# Substitutions in a minibinder against glycine cleavage system H protein

The target is glycine cleavage system H protein from Mycoplasmatota.

Target sequence: MKKVINYLVLEKQENSNNYYLRLTAEMQDDIGTVGYVQFKNTDKKDFQKDDVFLALEASKAILTLKMPLDATVVEWNQQIIENPELISSADQNNNWIMILTNIDKKTFDSLEDF

Starting binder sequence: NSARRMRVYRVEVWRRDPKTGELTLVGAANGVEVPASVSDAEAARRLARRYRDFAREDAAPDIELEVRVIYLREIRQ

In silico complex, binder last:
């Protein structure tokens, strides 16, 4: 199940309370090719809504991204550090930013469907 | 006028854990180009400053970041 919030997509993993976080395809197109990616606030795992979690530099934009809701980080995708352009690619296996957990079910269910 | 030589770098941003001293890779850029007329030492200094300034975390200004600039290759454009 996929939900949209701002410029982000949350995809719930099958048989799990874990979620992929990705950019929407529209955001990927709007920012262009990403050349620099940095994970922010990596010293903690528990994030609140509006906490900065990512900075990126792309051909059309320079952005800092904020967590769209309260969540706990399970894993950051180290492949986008190795190859920053993956974050704006269509390759769903590699374009995810992080895996989240501990998302409030009521909050998730209230999000806009993808 | 398009036959310009460029130095190509990878830039890495590492975070040092203040308690253990352990370094964690937290950011990177691949393929950053600088005109070859700029010396390698000056290019490294410029890139280190640029990405240190961009990488700085406002909520935790005391967090130690190390920026590494890695020469990859020279190209002609």
């Amino acid at each position: 199940m996929k939900k949209v919030i701002n410029y982000l997509v949350l995809e719930k993993q099958e048989n799990s309370n874990n979620y992929y976080l990705r950019l929407t395809a529209e955001m990927q197109d709007d920012i262009g090719t990403v050349g620099y990616v940095q994970f922010k606030n990596t010293d903690k795992k528990d994030f609140q809504k509006d906490d900065v979690f990512l900075a990126l530099e792309a051909s059309k934009a320079i952005l800092t991204l904020k967590m769209p809701l309260d969540a706990t980080v399970v894993e950051w995708n180290q492949q986008i550090i190795e190859n920053p352009e993956l974050i704006s690619s269509a390759d769903q296996n590699n374009n995810w930013i992080m895996i989240l957990t501990n998302i409030d079910k009521k909050t998730f269910d209230s999000l806009e469907d993808f | 006028n398009s036959a310009r030589r460029m130095r190509v770098y990878r830039v890495e941003v590492w975070r040092r854990d203040p308690k253990t001293g352990e370094l964690t890779l937290v950011g990177a850029a691949n393929g950053v180009e600088v005109p070859a007329s700029v010396s390698d030492a000056e290019a490294a200094r410029r890139l280190a400053r640029r990405y240190r300034d961009f990488a700085r975390e406002d909520a935790a200004p005391d967090i130690e970041l190390e920026v590494r600039v890695i020469y990859l290759r020279e190209i002609r454009q």

All structures and binding effects reported here, however plausible, are computed and not measured.

## Trial 1: A59->E

Predicted binding after A59->E is better than that of the starting design. In this binder loop, alanine makes no steady contact, whereas glutamate packs against target K40 and hydrogen-bonds to the N41 backbone. Its reach and polar tip probably anchor the loop. This variant becomes the current lead.

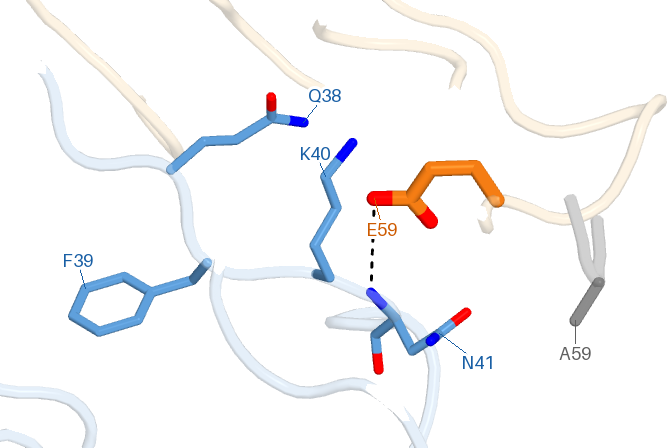
A59->E beside target K40 and N41, with the old side chain gray, the new one orange and target residues blue. Dashes in these pictures mark polar contacts in a single prediction; a bond that most other predictions lack is treated as absent in the text.

## Trial 2: F54->I

Where F54->I is made, predicted affinity is preserved. This helix position keeps its packing on target Y36 and its backbone hydrogen bond to K40, but loses target A55, E57 and I62. The ring's wider reach appears dispensable. The current lead stands.

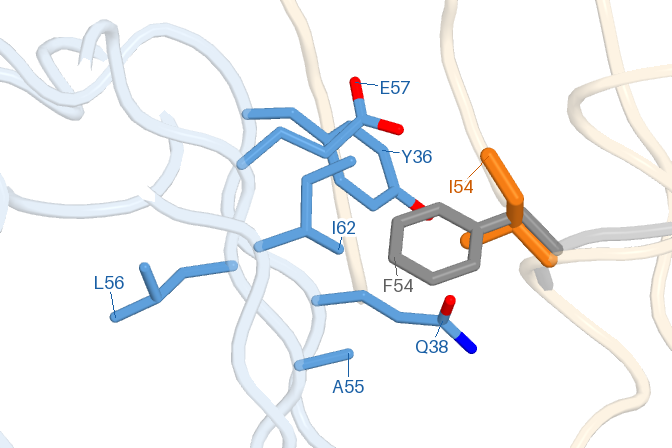
F54->I near target Y36, A55, E57 and I62.

## Trial 3: A28->V

The modelled affinity conferred by A28->V trails that of the current lead. Valine still packs on target I81, but the binder's second strand loses its backbone pairing with V37. Branching next to the backbone may crowd this junction. The substitution is dropped.

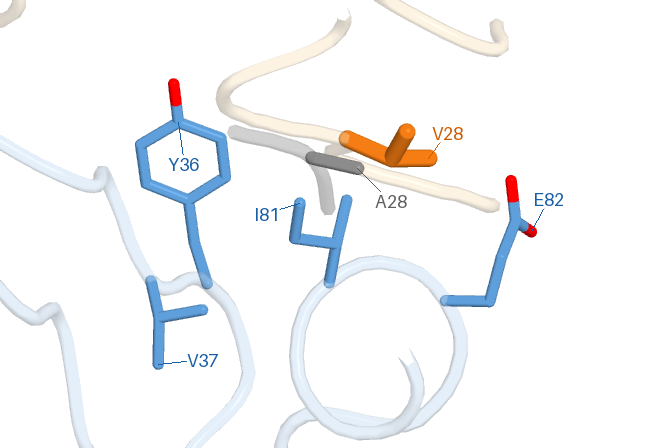
A28->V near target V37 and I81.

## Trial 4: A28->S

Carrying A28->S, the binder is predicted to bind like the current lead, which stays. Serine keeps the pairing with target V37 and trades packing on I81 for a hydrogen bond to its backbone. Binder R10 loses a salt bridge to target E82. A small side chain, polar or not, seems to fit.

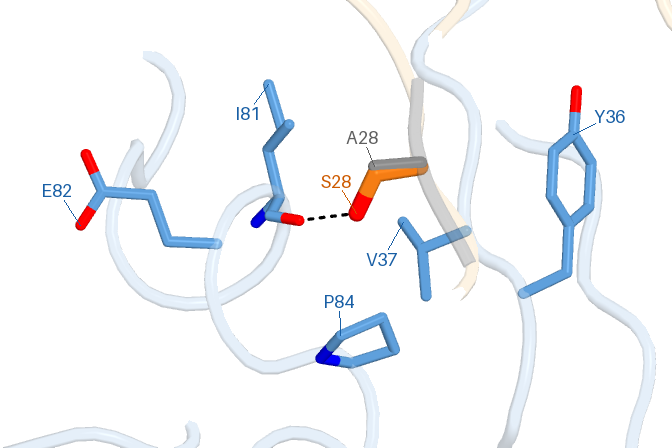
A28->S near target V37, I81 and E82.

## Trial 5: Y51->V

The binder bearing Y51->V is expected to engage the target as tightly as the current lead does. The helix tyrosine packs on target Y36 and E57 and hydrogen-bonds to the latter, while valine only grazes Y36. New hydrogen bonds from binder R10 and N30 to the target backbone may compensate. The lead is unchanged.

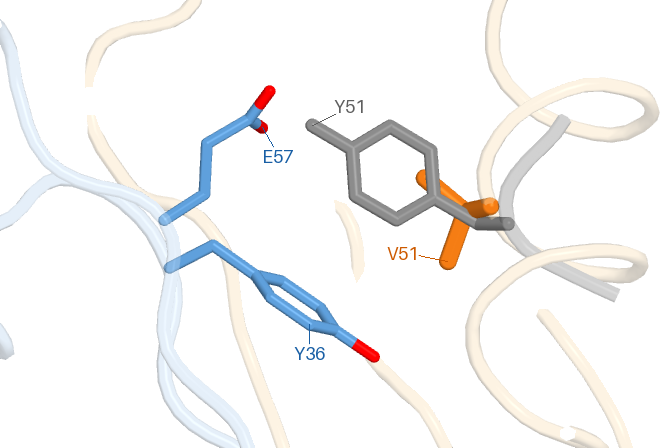
Y51->V near target Y36 and E57.

## Trial 6: V13->T, A28->S, R52->G and L65->F

Judged against the current lead, this variant's predicted hold on the target is firmer. In the binder's first strand, T13 replaces packing on target Y36 with a hydrogen bond, and S28 again bonds to the I81 backbone. Binder position 52 has no steady contact either way, and 65 only brushes target Q38. The added hydrogen bonds may help, but A28->S alone was neutral and no substitution can be singled out. All four enter the new lead.

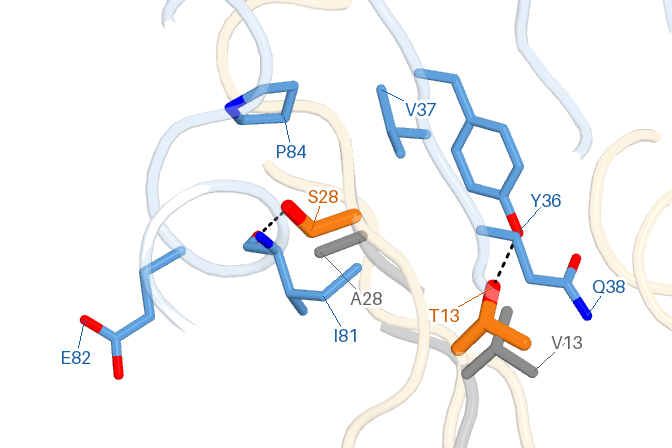
A28->S and V13->T near target Y36, V37 and I81.

## Trial 7: D62->E

Computed binding after D62->E is on par with that of the current lead. Neither acid makes steady target contact from this binder loop, which likely explains the indifference. D62 stays.

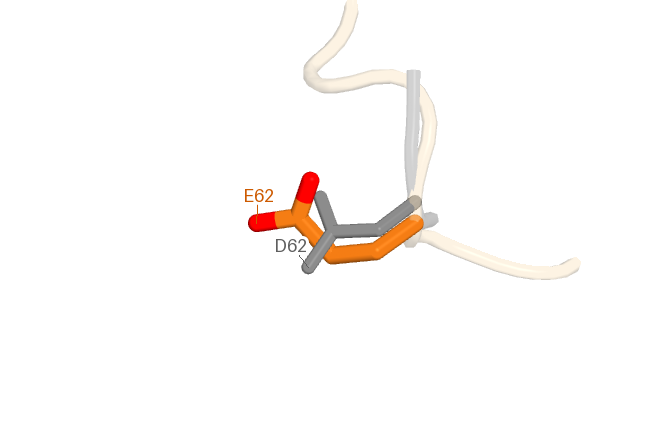
D62->E, with no target residue close enough to draw.

## Trial 8: K19->E

Where K19->E is made, modelled affinity holds steady. This binder loop also lacks steady target contact before and after, so even a charge reversal seems to matter little. K19 stays.

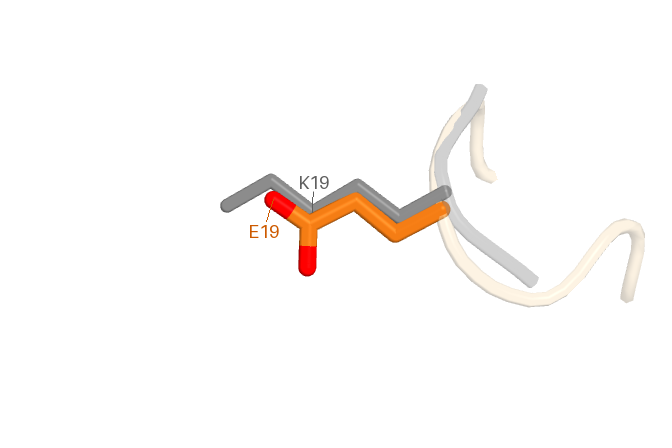
K19->E, with no target residue nearby to show.

## Trial 9: A29->S, Y51->H, A55->S and E59->D

The predicted affinity conferred by these substitutions falls far below that of the current lead. Binder S29 and H51 still pack on target Y36, but H51 loses target E57. Binder S55 adds a hydrogen bond to target Q38, and D59 gains a salt bridge to K40 while giving up packing on N41. Binder N30 loses its bond to the target E82 backbone. These mixed changes identify no single cause, and the set is discarded.

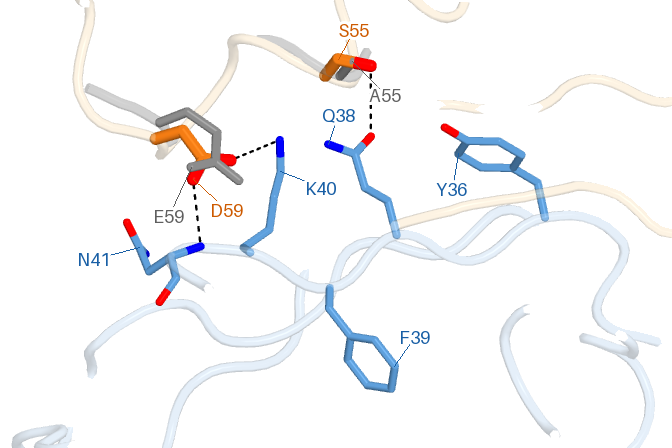
E59->D and A55->S near target Q38, K40 and N41.

## Trial 10: A29->Y, Y51->F, F54->W and D58->T

Carrying these substitutions, the binder is predicted to bind far worse than the current lead. Binder Y29, F51 and W54 all pack on target Y36, but F51 lacks the hydroxyl that bonded to target E57, and T58 loses the backbone bond to target N41. Crowding around Y36 and lost hydrogen bonds may both contribute. None is kept.

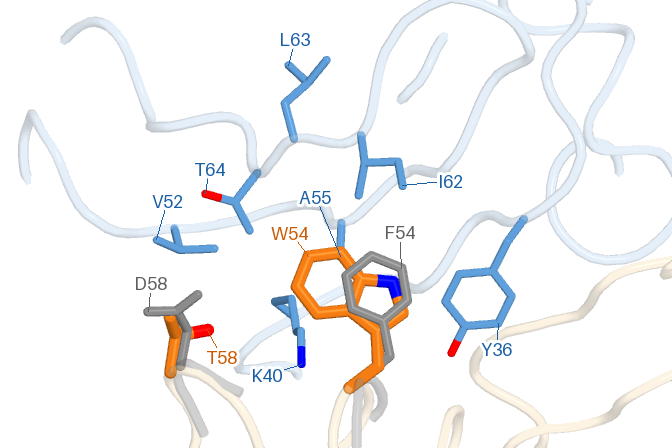
F54->W and D58->T near target Y36, K40, V52 and T64.

## Trial 11: L25->F, Y51->H, F54->S and D58->E

The binder bearing these substitutions engages the target far less tightly in the model than the current lead does. The pose shifts, and all four positions lose steady contact, including L25 with target Q78 and I81. Shrinking both helix residues that cover target Y36 may unseat the binder, though neither change is isolated. The lead stands.

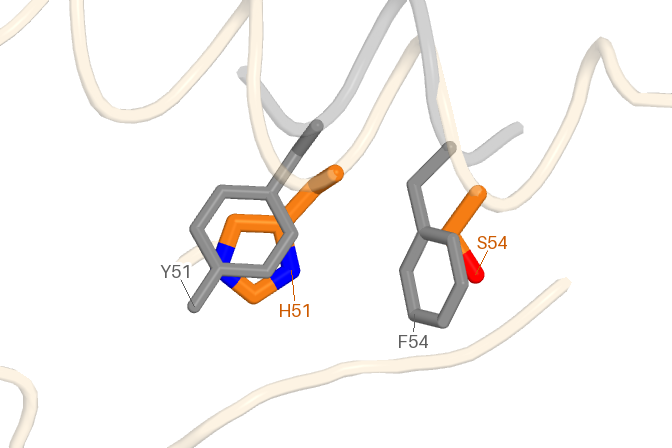
F54->S and Y51->H, with the old binder laid onto the new pose and no target residue close enough to draw.

## Trial 12: E59->V

Judged against the current lead, the E59->V variant's predicted hold is looser. Valine packs on target K40 but no longer engages N41, and binder D58 loses its bond to N41 too. A short nonpolar side chain apparently cannot secure this loop. E59 stays.

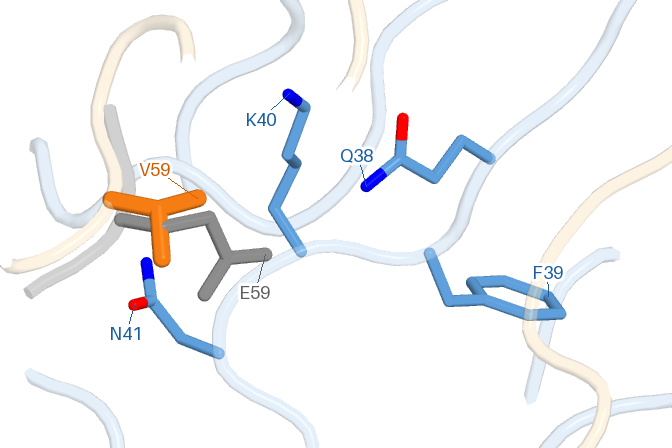
E59->V beside target K40 and N41.

## Trial 13: R15->Q, L25->Q, V26->A and R50->L

Predicted binding after these substitutions is worse than that of the current lead. Binder Q15 largely withdraws from target D43, Q25 loses the backbone bond to Q78, and L50 forfeits the salt bridge to target E57. Binder A26 keeps its backbone pairing with target F39. Removing arginines beside target acids is a plausible, though unisolated, cause. The set is dropped.

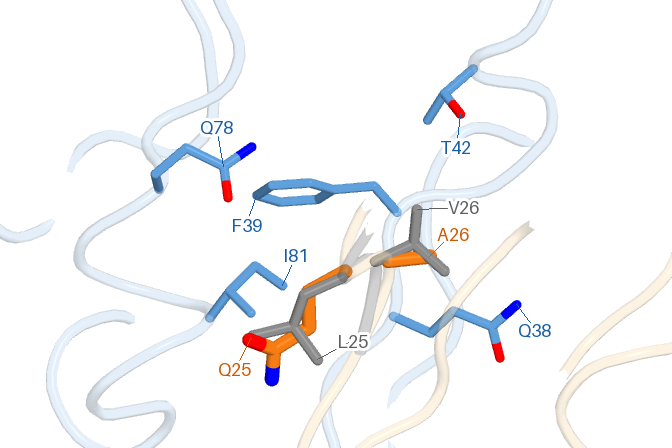
V26->A and L25->Q near target F39, Q78 and I81.

## Trial 14: E59->D

Where E59->D is made, expected affinity slips. Aspartate reproduces glutamate's contacts with target K40 and N41 and likewise lies near the acidic D43, while binder Y51 stops packing on target E57. The contacts do not clearly explain the decline, though side-chain length may matter. E59 is retained.

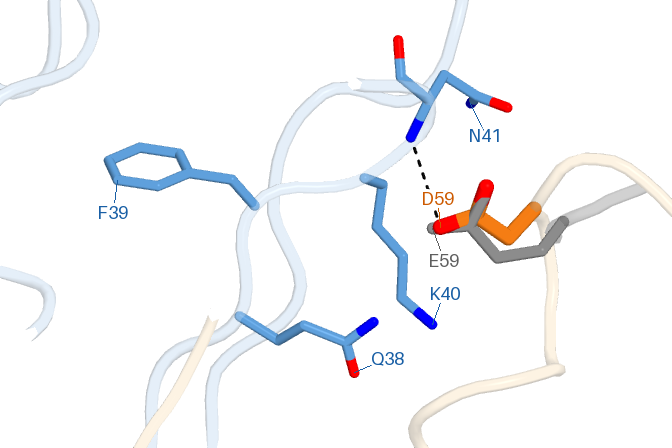
E59->D beside target K40 and N41.

## Trial 15: N30->D

The predicted affinity conferred by N30->D trails that of the current lead by a wide margin, and the model cannot place the binder reliably. In this binder loop, asparagine hydrogen-bonds to the target E82 backbone. Aspartate lacks the amide donor and may be repelled by target E82 and E85, although the uncertain pose makes this tentative. N30 stays.

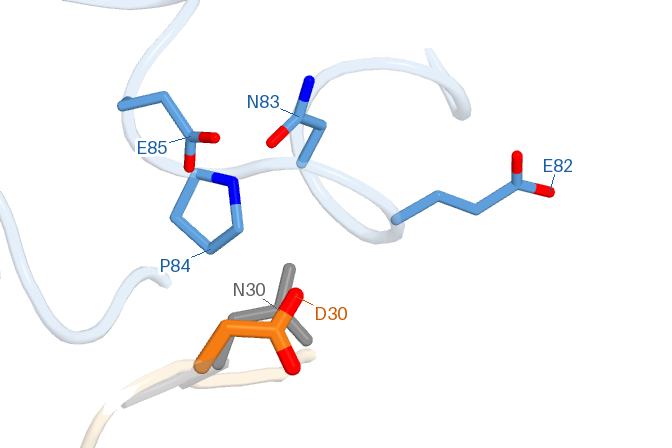
N30->D laid onto the earlier design's pose, near target E82, N83, P84 and E85.

## Trial 16: F54->I

Carrying F54->I, the binder is predicted to bind better than the current lead. Isoleucine keeps the packing on target Y36 and the backbone bond to K40, while releasing target A55, L56 and I62. The contacts do not explain the gain. Since this substitution was neutral in trial 2, its value may depend on those adopted in trial 6. This variant becomes the lead.

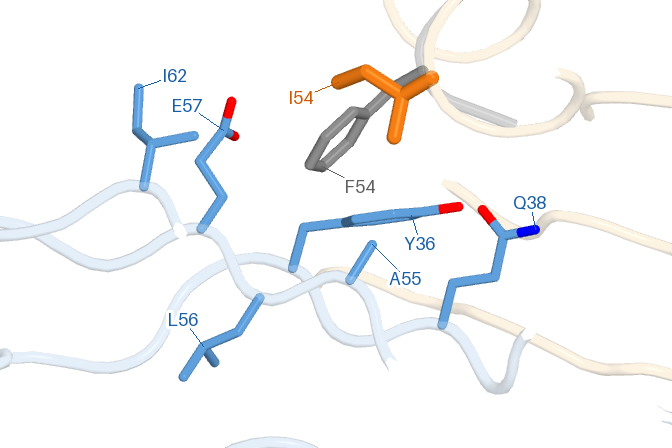
F54->I near target Y36, A55, L56 and I62.

## Trial 17: T13->N

The binder bearing T13->N is expected to engage the target far less tightly than the current lead does. Asparagine hydrogen-bonds to target Q38 as well as Y36, but binder L25 loses its backbone bond to Q78. The compact, branched shape shared by valine and threonine may support the strand better, though the contacts hardly account for so large a drop. T13 stays.

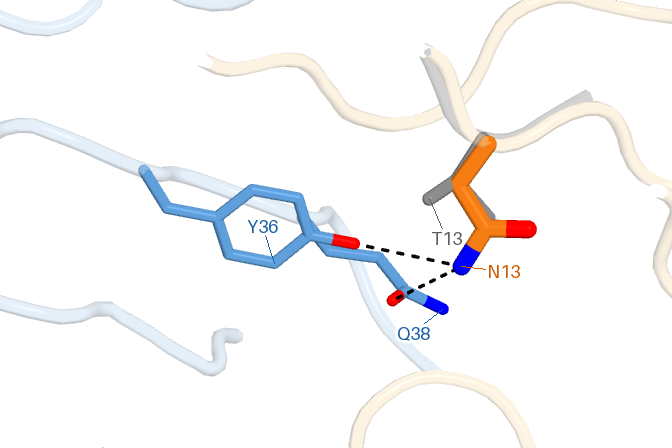
T13->N near target Y36 and Q38.

## Trial 18: S28->F, N30->P, R50->N and D58->F

Judged against the current lead, this variant's modelled hold is far looser. Binder F28 keeps its pairing with target V37 and packs on I81, E82 and P84, while P30 packs on P84 and F58 reaches T64. However, the hydrogen bond to target I81, the salt bridge to target E57 and the packing of binder I54 on Y36 disappear. Added bulk seemingly fails to offset these losses. None is adopted.

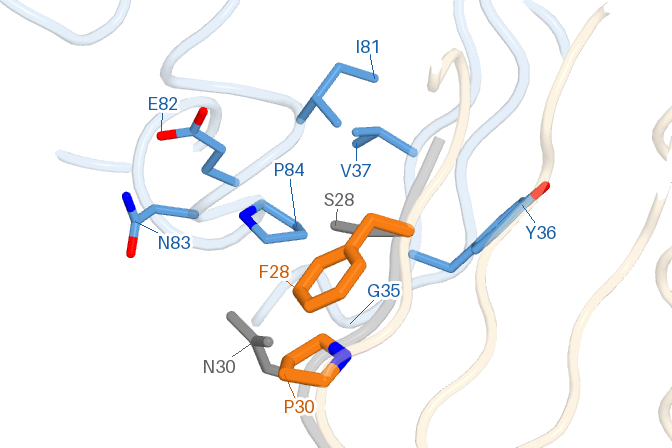
S28->F and N30->P near target V37, I81, E82 and P84.

## Trial 19: E59->T

Predicted binding after E59->T is worse than that of the current lead. Threonine hydrogen-bonds to target K40 but loses N41, and backbone bonds from binder L25, A55 and D58 also break. Like valine and aspartate, it is shorter than glutamate, suggesting that reach matters here. E59 stays.

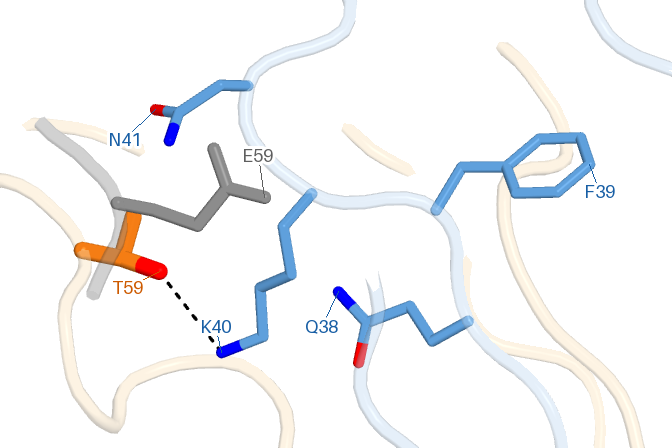
E59->T beside target K40 and N41.

## Final design

The best design is the lead from trial 16, which carries V13->T, A28->S, R52->G, F54->I, A59->E and L65->F. It is predicted to bind far better than the starting design, with a confidently modelled interface.

Final binder sequence: NSARRMRVYRVETWRRDPKTGELTLVGSANGVEVPASVSDAEAARRLARRYGDIAREDEAPDIEFEVRVIYLREIRQ

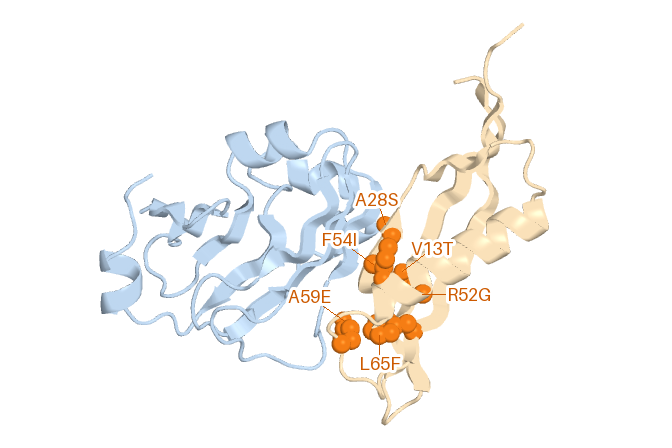
The whole final complex, with the target pale blue, the binder pale orange and side chains that differ from the start as orange spheres.

## What the target wants from a binder

The predictions favor a binder strand that pairs with target V37 and F39 through positions 28 and 26, with alanine or serine at 28 and L25 against target I81. Around target Y36, they favor threonine at binder position 13, alanine at 29 and a hydrophobic residue at 54, with isoleucine preferred in the final context. Binder Y51 joins this cluster, although valine is tolerated in an earlier lead.

Binder positions 54, 55, 57 and 58 make backbone hydrogen bonds along target Q38, K40 and N41, and glutamate is the best residue tried at 59. Binder R15 and R50 face target D43 and E57, though their separate contributions are untested. Loop positions 19 and 62 accept the changes tried.

The predictions disfavor asparagine at binder position 13, valine at 28, aspartate at 30 and shorter side chains at 59. More tentatively, they also argue against adding bulk around target Y36 or shrinking both helix residues that cover it.